Student: What surface does this minibinder cover? The target is a glyoxalase/bleomycin resistance/dioxygenase family protein from Gammaproteobacteria.

Target sequence: MNKTHISLDVRNLDAALAFYRNFLQAEPAKVRPGYANFELDNPPLKLALNQANEGSVSHLGVQVADREAVFQSIERLQAAGLETLVETDTDCCHAVQDKVWIADPDGHRWEVFVVKGDAHNPEAEPCDCSCSA

Starting binder, 83 residues: GPLTPARVRAVWTRGGEVIDERNYELTMRKFTPATPERILALMLPPDLRPARARARATVREDGDTLTFERKVGDRSLTATVTR

This is the structural model for those sequences.
């Protein structure tokens, strides 16, 4: 089952955690300085919270099951005339990922991505890229 | 217009020193004056795309290569797009 991914910039992480715990009726799957996420199966959702100076949507996404699904998405998106940015074997936020980025006419970014396995350094600090994890 | 393969080399500096370098594979339309903003929308979250950082004098096009620069806080991005 694909998961919808939502990554939000929030001004106050503790306040956002309190809100999303209540809204989602769930505990976060990961909490670190300046970052938290929730992973739910029902609805299929990966929600990331990034502490930032302004509240906004950082990016959106769809987590897919395997590399073939990412490449099928790339082909479909390009055939539909969308500009794409592809990253393969990217070491990001404790995981190796393949992904494709698209942006809507207002600059909202979507990634279609797969997490393929353990990162090279699973104890590392999160990278400063806009990772889904 | 038609989409073609391209690559972006993104070099981040702080105080003149390279602190990060990334390479991206793109499929994109021909270069236009909007190309830097379209590429930045694919590469960066909104808080790293400041509205005033459009020094048009830093956009250089030479055939199939477009180079542009964006300042973000104390860091600078130099992006080189090759079609």
């Amino acid at each position: 089952m694909n998961k919808t991914h939502i990554s939000l910039d929030v001004r106050n992480l503790d306040a956002a955690l309190a809100f999303y715990r209540n809204f989602l009726q769930a505990e976060p799957a990961k909490v670190r300085p300046g970052y938290a996420n929730f992973e739910l199966d029902n609805p299929p959702l990966k929600l990331a919270l990034n502490q930032a100076n302004e509240g906004s949507v950082s990016h959106l996404g769809v987590q897919v099951a395997d590399r073939e699904a990412v490449f099928q998405s790339i082909e479909r998106l390009q055939a539909a005339g969308l500009e794409t940015l592809v990253e393969t074997d990217t070491d990001c936020c404790h995981a190796v990922q393949d992904k494709v980025w698209i942006a809507d006419p207002d600059g909202h970014r979507w990634e279609v991505f797969v997490v393929k396995g353990d990162a090279h350094n699973p104890e590392a600090e999160p990278c400063d890229c806009s990772c889904s994890a | 217009g038609p989409l073609t393969p391209a690559r972006v080399r993104a070099v981040w500096t702080r105080g003149g020193e390279v602190i990060d370098e990334r390479n991206y594979e793109l499929t994109m339309r021909k270069f236009t004056p909007a190309t830097p903003e379209r590429i930045l929308a694919l590469m960066l979250p909104p808080d790293l795309r400041p509205a005033r950082a459009r020094a048009r004098a830093t956009v250089r096009e030479d055939g199939d290569t477009l180079t542009f620069e964006r300042k973000v806080g104390d860091r600078s991005l130099t992006a080189t797009v090759t079609r």

Tutor: Mainly an exposed strand and its neighbors. The binder's second strand pairs with target Thr84 and Val86, while its helix lies against target Glu83, Leu85, Trp101 and Arg109. All structures and binding outcomes here are computed, not measured. Each mutant is built on the incumbent, the best design so far, and compared with it. Substituted residues are the binder's; the partners they touch are the target's.

Student: Met28 in the second strand and Arg38 in the helix both touch Glu83, the arginine through a salt bridge. Do p.Met28Gly and p.Arg38Lys hurt binding?

Tutor: Yes, badly, the prediction says. No reliable docking emerges. Glycine may loosen the strand, and lysine, though still positive, has less reach.

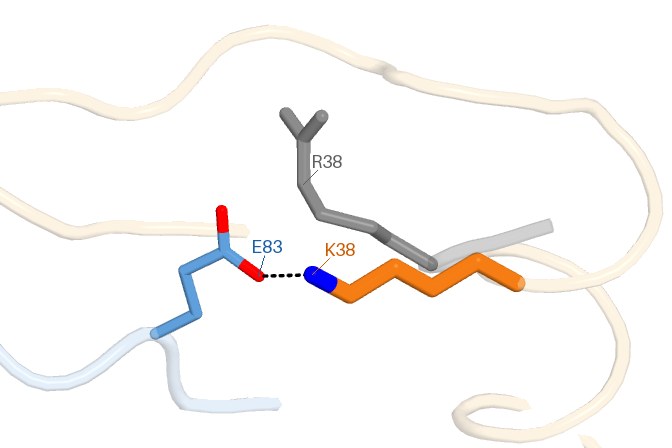
The p.Arg38Lys site beside Glu83, with the old side chain gray, the new one orange and target residues blue. Here and below, any dashes link polar atoms that lie close in one sampled model; only those that persist from model to model count as bonds in the text.

Student: Say whether p.Glu17Arg and p.Met28Leu raise binding. In that same strand, Glu17 has no lasting partner and Met28 rests against Glu83.

Tutor: They don't; predicted binding falls. Arg17 finds no partner either, and Leu28 only grazes Glu83, perhaps lacking methionine's reach.

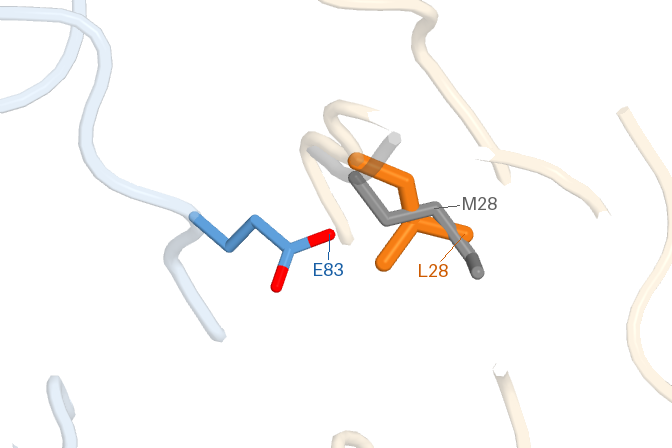
The p.Met28Leu site beside target Glu83.

Student: Strand residue Leu26 touches Leu85, Thr27 hydrogen-bonds to Gln78 and Thr84, and loop residue Pro45 skims Ser58, Arg109 and Ser130. Do p.Leu26Ile, p.Thr27Ser and p.Pro45Asp weaken or strengthen binding?

Tutor: They weaken it sharply in the model, leaving no credible complex. Reshaping neighboring side chains may spoil the strand's fit, though Asp45 could contribute.

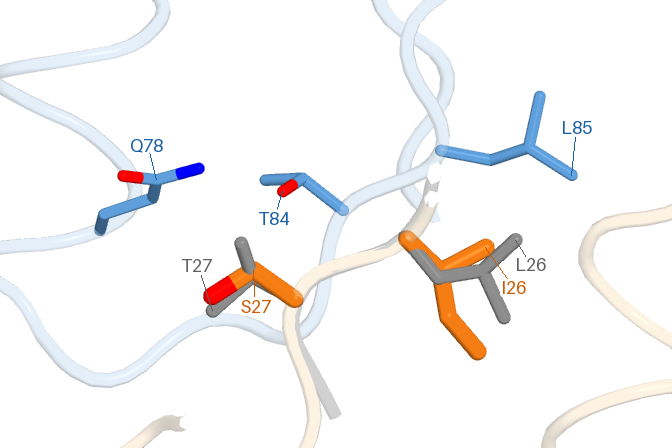
The p.Thr27Ser and p.Leu26Ile sites with target Gln78, Thr84 and Leu85.

Student: How would p.Tyr24Leu and p.Leu66Ile change the interaction? Tyr24 lies across Leu85 and Glu87; Leu66, in the fourth strand, has no partner.

Tutor: They would be expected to weaken it. Leu24 keeps tyrosine's partners and Ile66 gains none, but binder Met28 loses Glu83. Leucine may cover the target strand less fully than a ring.

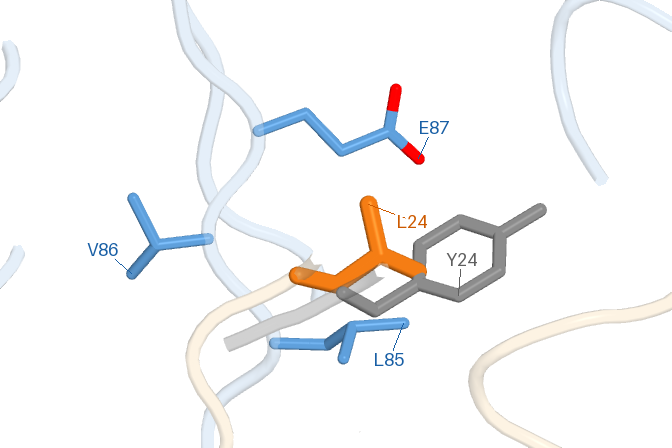
The p.Tyr24Leu site with target Leu85, Val86 and Glu87.

Student: Does p.Tyr24Leu hurt alongside p.Met43Gly? The helix's Met43 brushes Leu85 and Arg109.

Tutor: Yes, predicted binding drops. Gly43 loses contact and the binder shifts. Its Arg22 gains a salt bridge to Glu87, but its Asp47 nears Asp128 and its Arg49 nears Arg109, like-charge pairings that may offset the gain.

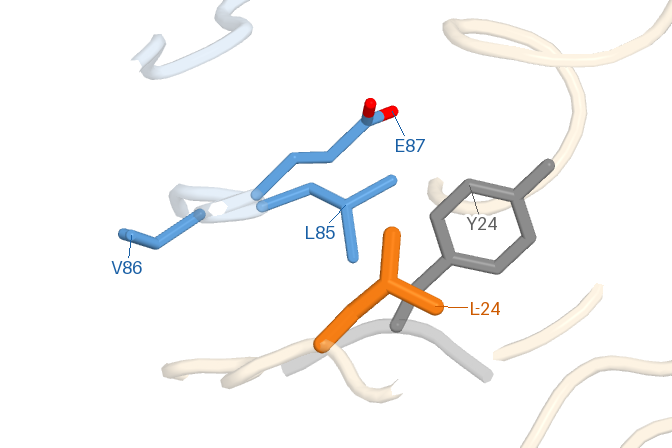
The p.Tyr24Leu site beside target Leu85, Val86 and Glu87.

Student: Say whether p.Met43Gly raises binding with p.Val8Ala and p.Asp20Asn. Neither Val8 nor Asp20, in the first and second strands, holds the target.

Tutor: It does in the prediction, and this mutant becomes the incumbent. Ala8 has no partner, Asn20 grazes Glu125, and Gly43 skims Leu85, Trp101 and Cys129. The binder shifts, its Arg22 bridging to Glu87 and its Thr27 trading the Gln78 hydrogen bond for additional bonding to Thr84. Less bulk and less negative charge may let it settle against this acidic surface, but no substitution can take sole credit.

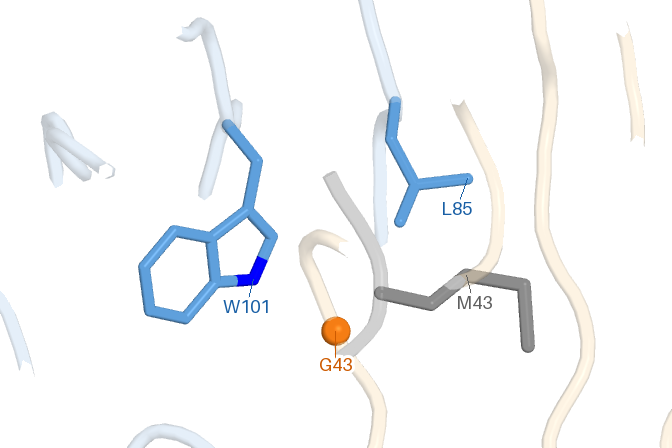
The p.Met43Gly site with target Leu85 and Trp101.

Student: Thr27 now bonds to Thr84 and leans on Gln78, while Pro45 is free. Do p.Thr27Asn and p.Pro45Phe weaken or strengthen binding?

Tutor: Modelled binding weakens. Asn27 keeps some bonding to Thr84 but leaves Gln78. Phe45 reaches Leu85, while the binder shifts and its Ile39 loses Glu83 and Leu85. The new ring may displace useful packing.

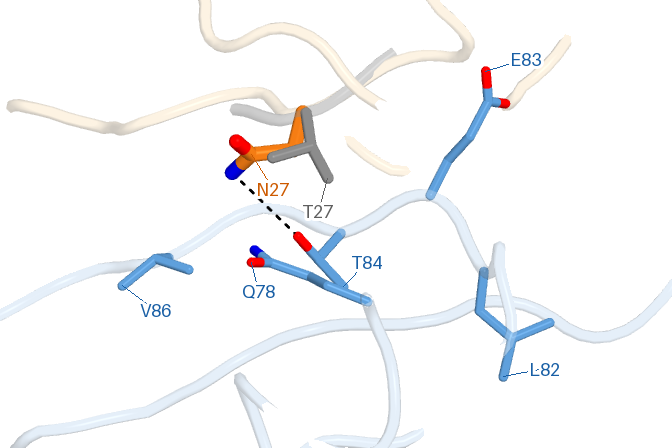
The p.Thr27Asn site with target Gln78, Leu82, Glu83, Thr84 and Val86.

Student: How would p.Leu26Pro, p.Arg38Ala and p.Ala41Lys change things? Leu26 touches Leu85, Arg38 bridges to Glu83, and the helix's Ala41 grazes Arg109.

Tutor: They would greatly weaken predicted binding, with no dependable placement. Each is suspect: proline disrupts strands, alanine cannot form the bridge, and lysine may repel target Arg109.

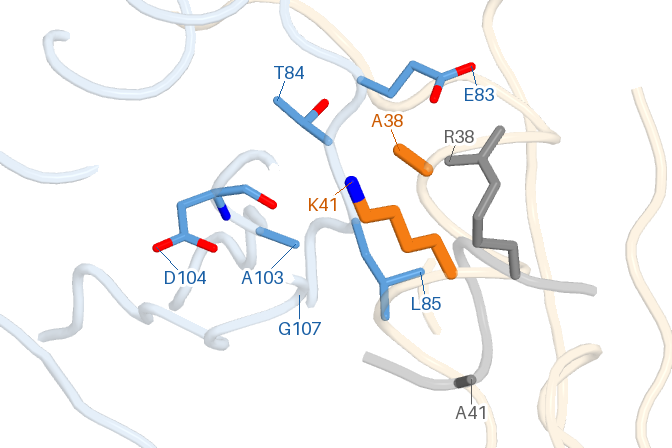
The p.Arg38Ala and p.Ala41Lys sites, laid onto the earlier pose, near target Glu83, Leu85 and Ala103.

Student: Do p.Asn23Asp, p.Tyr24Leu and p.Pro46Arg hurt? Asn23 skims Val86 and Glu87, Tyr24 covers Leu85 and Glu87, and loop residue Pro46 touches Asp128.

Tutor: No, predicted binding is essentially unchanged, so the incumbent stays. Arg46 bridges to Asp9 and Glu54 and hydrogen-bonds to Ser56. Losing the ring and placing Asp23 near target Glu87 may cancel that benefit.

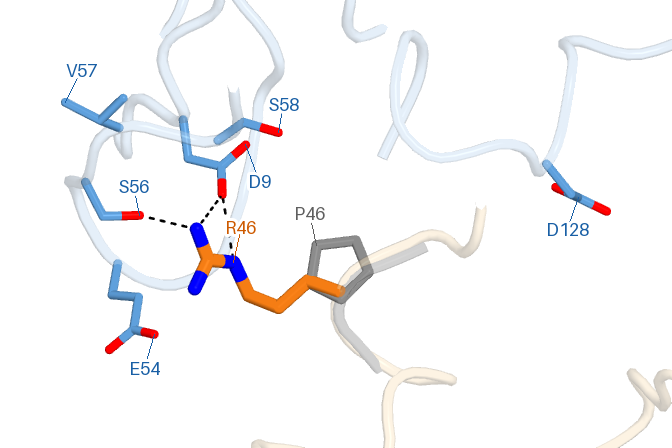
The p.Pro46Arg site with target Asp9, Glu54, Ser56 and their neighbors.

Student: Say whether p.Met28Leu and p.Ile39Leu raise binding. Met28 now only brushes Glu83; the helix's Ile39 rests on Glu83 and Leu85.

Tutor: They don't; they lower it in the model. Leu28 remains marginal, Leu39 misses Leu85, and binder Thr27 swaps a Thr84 hydrogen bond for one to Gln78. Isoleucine's branching may suit this spot better.

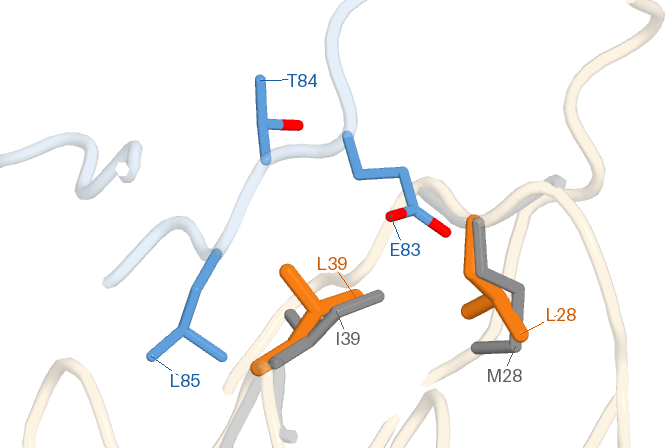
The p.Ile39Leu and p.Met28Leu sites with target Glu83, Thr84 and Leu85.

Student: Leu26 meets Leu85, Thr27 bonds to Thr84, and loop residue Arg49 presses against the similarly charged Arg109. Do p.Leu26Phe, p.Thr27Leu and p.Arg49Met weaken or strengthen binding?

Tutor: They weaken it severely by prediction, and no trustworthy complex forms. Any relief from repulsion is probably outweighed by a bulkier strand lacking threonine's hydroxyl.

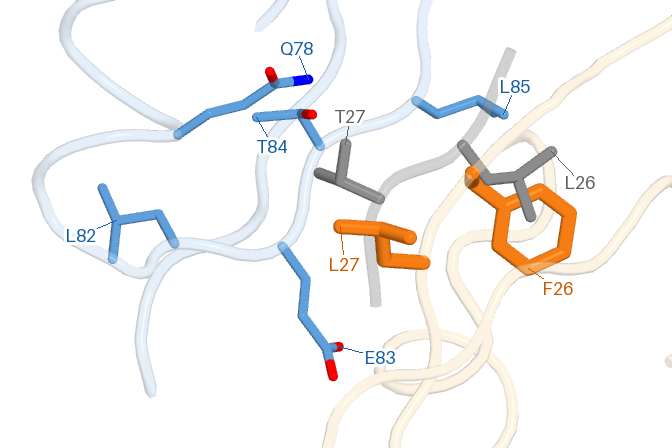
The p.Thr27Leu and p.Leu26Phe sites near target Gln78, Thr84 and Leu85.

Student: How would p.Ile19Val and p.Pro46Arg change the interaction? Ile19, in the second strand, grazes Glu125, and Pro46 touches Asp128.

Tutor: They would be expected to strengthen it, making this the incumbent. Val19 settles against Asp128, and Arg46 bridges to Glu54. The pair plausibly adds a charge attraction while keeping Asp128 covered, though their shares are unresolved.

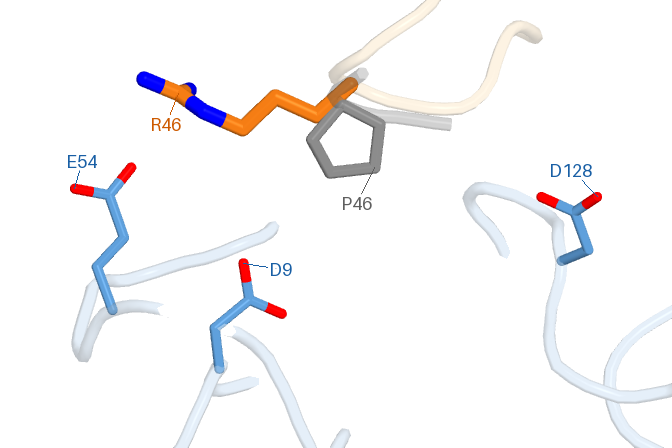
The p.Pro46Arg site with target Asp9, Glu54 and Asp128.

Student: Do p.Tyr24Leu and p.Ala41Arg hurt? Tyr24 still spans Leu85 and Glu87, and Ala41 now has no lasting partner.

Tutor: Yes, predicted binding falls steeply. Leu24 keeps those partners, and Arg41 brushes Arg109. Repulsion may add to the loss of the ring, but the contacts hardly explain so large a drop.

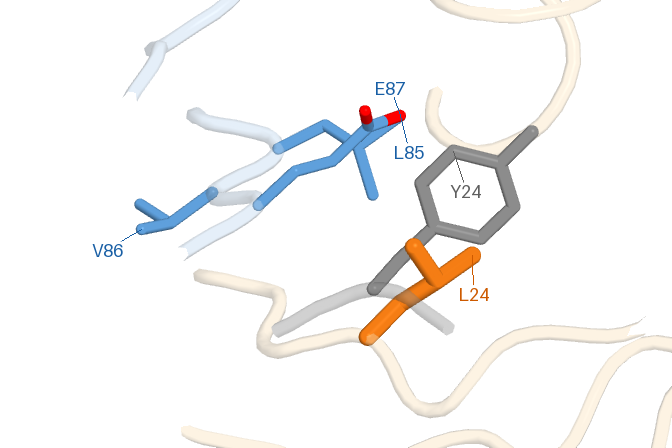
The p.Tyr24Leu site against target Leu85, Val86 and Glu87.

Student: Say whether p.Arg38His, p.Ile39Thr and p.Arg75Gln raise binding. Arg38 bridges to Glu83, Ile39 touches Glu83 and Leu85, and the fifth strand's Arg75 bridges to Asp128.

Tutor: They don't; computed binding is far lower. His38 and Gln75 lose their partners, and Thr39 keeps only Leu85. The vanished salt bridges are the likely cost.

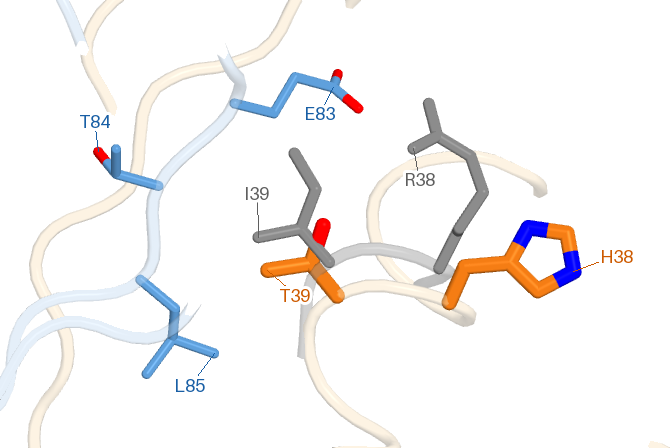
The p.Ile39Thr and p.Arg38His sites with target Glu83, Thr84 and Leu85.

Student: Do p.Glu17Arg, p.Tyr24Leu and p.Lys30Arg weaken or strengthen binding? Glu17 and loop residue Lys30 lack partners, unlike Tyr24 on Leu85 and Glu87.

Tutor: They weaken it in the model. Neither arginine engages, and Leu24 keeps the same partners. The missing ring is again a suspect, although the contacts show no clear cause.

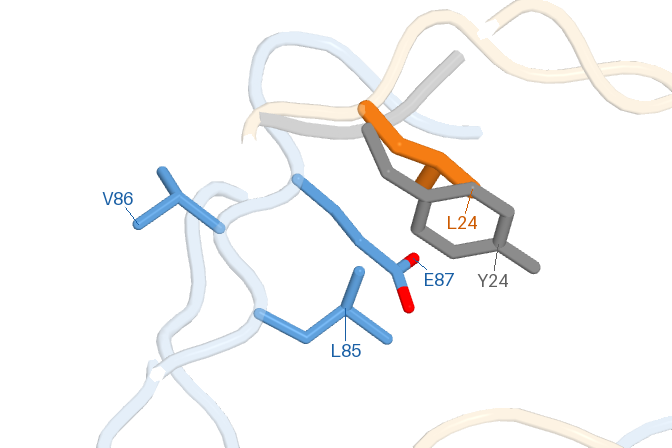
The p.Tyr24Leu site next to target Leu85, Val86 and Glu87.

Student: How would p.Tyr24Ile change things, together with p.Arg14Asn? Arg14, in the first strand, skims Asp128.

Tutor: Predicted binding would be much weaker. Ile24 keeps Leu85 but loses Glu87, Asn14 only grazes Glu125, and binder Leu42 trades packing against Arg109 for Ala103. Less coverage and less positive charge could both matter.

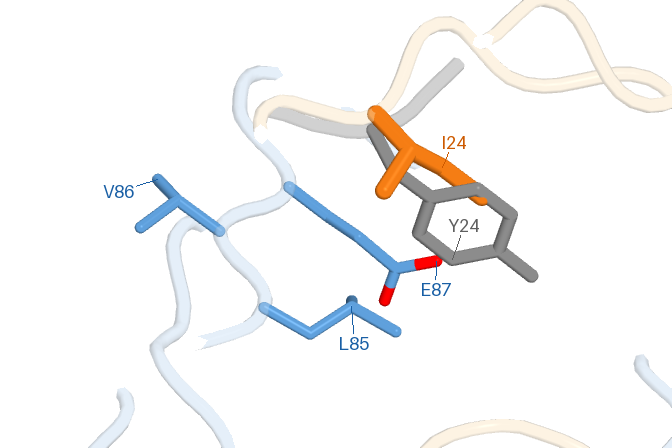
The p.Tyr24Ile site with target Leu85, Val86 and Glu87.

Student: Do p.Ile39Lys and p.Gly43Ser hurt? Ile39 rests on Glu83 and Leu85; Gly43 skims Leu85, Trp101 and Ser130.

Tutor: Yes, heavily, in the prediction. Ser43 hydrogen-bonds to Glu83, but Lys39 only brushes it and leaves Leu85, and binder Arg38 loses its bridge. Position 39 seems to need nonpolar packing, even beside an acid.

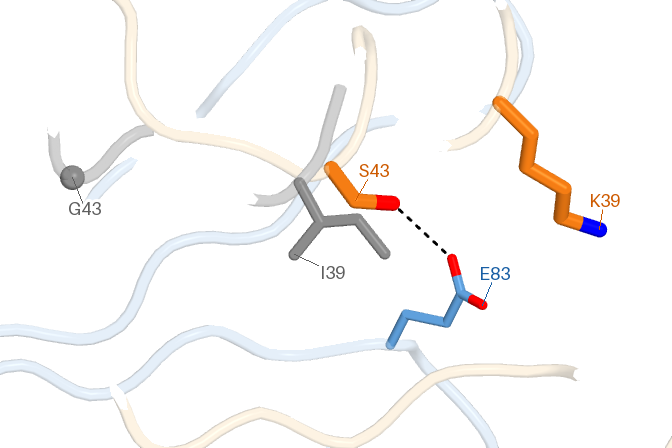
The p.Gly43Ser and p.Ile39Lys sites near target Glu83, with the old binder laid onto the new pose.

Student: Say whether p.Leu3Gln and p.Leu44Met raise binding. Both sit in loops, Leu3 against Gln78 and Gly81, Leu44 grazing Ser130.

Tutor: They don't; predicted binding declines. Met44's backbone bonds to Ser130, but Gln3 loses Gly81, and binder Thr27 gives up some Thr84 hydrogen bonding for Gln78. That may loosen the strand pairing.

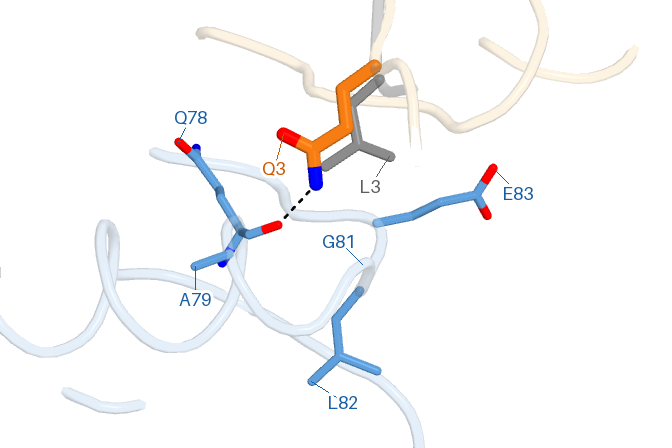
The p.Leu3Gln site with target Gln78, Gly81 and their neighbors.

Student: Which design is best overall?

Tutor: The incumbent carrying p.Val8Ala, p.Ile19Val, p.Asp20Asn, p.Met43Gly and p.Pro46Arg. It is predicted to bind far better than the start, with a confidently modelled interface.

Final binder: GPLTPARARAVWTRGGEVVNERNYELTMRKFTPATPERILALGLPRDLRPARARARATVREDGDTLTFERKVGDRSLTATVTR

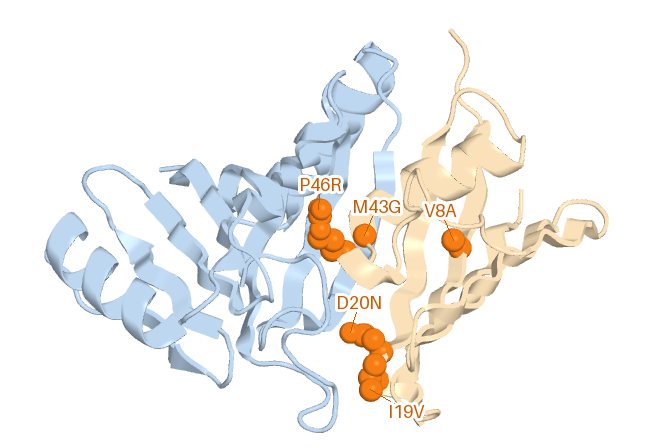
The final complex, with the target pale blue, the binder pale orange and side chains that differ from the start as orange spheres.

Student: So what does this target want from a binder?

Tutor: The predictions favor a strand whose Glu25 and Thr27 backbones pair with target Val86 and Thr84, with threonine's hydroxyl adding bonds to Thr84. They favor nonpolar cover for target Leu85 from binder Leu26, Ile39 and the ring of Tyr24, with Leu42 against target Trp101 and Leu3 against target Gln78. Around that core, they favor arginines facing acids: binder Arg22 with Glu87, Arg29 and Arg38 with Glu83, Arg46 with Glu54, and Arg75 with Asp128. Glycine fits at binder position 43.

Since substitutions always come in groups, the cautions are inferences. The predictions argue against reshaping binder positions 26 and 27, removing the ring at 24, making 39 polar, giving up the Arg38 bridge, or placing positive charge at 41 near target Arg109.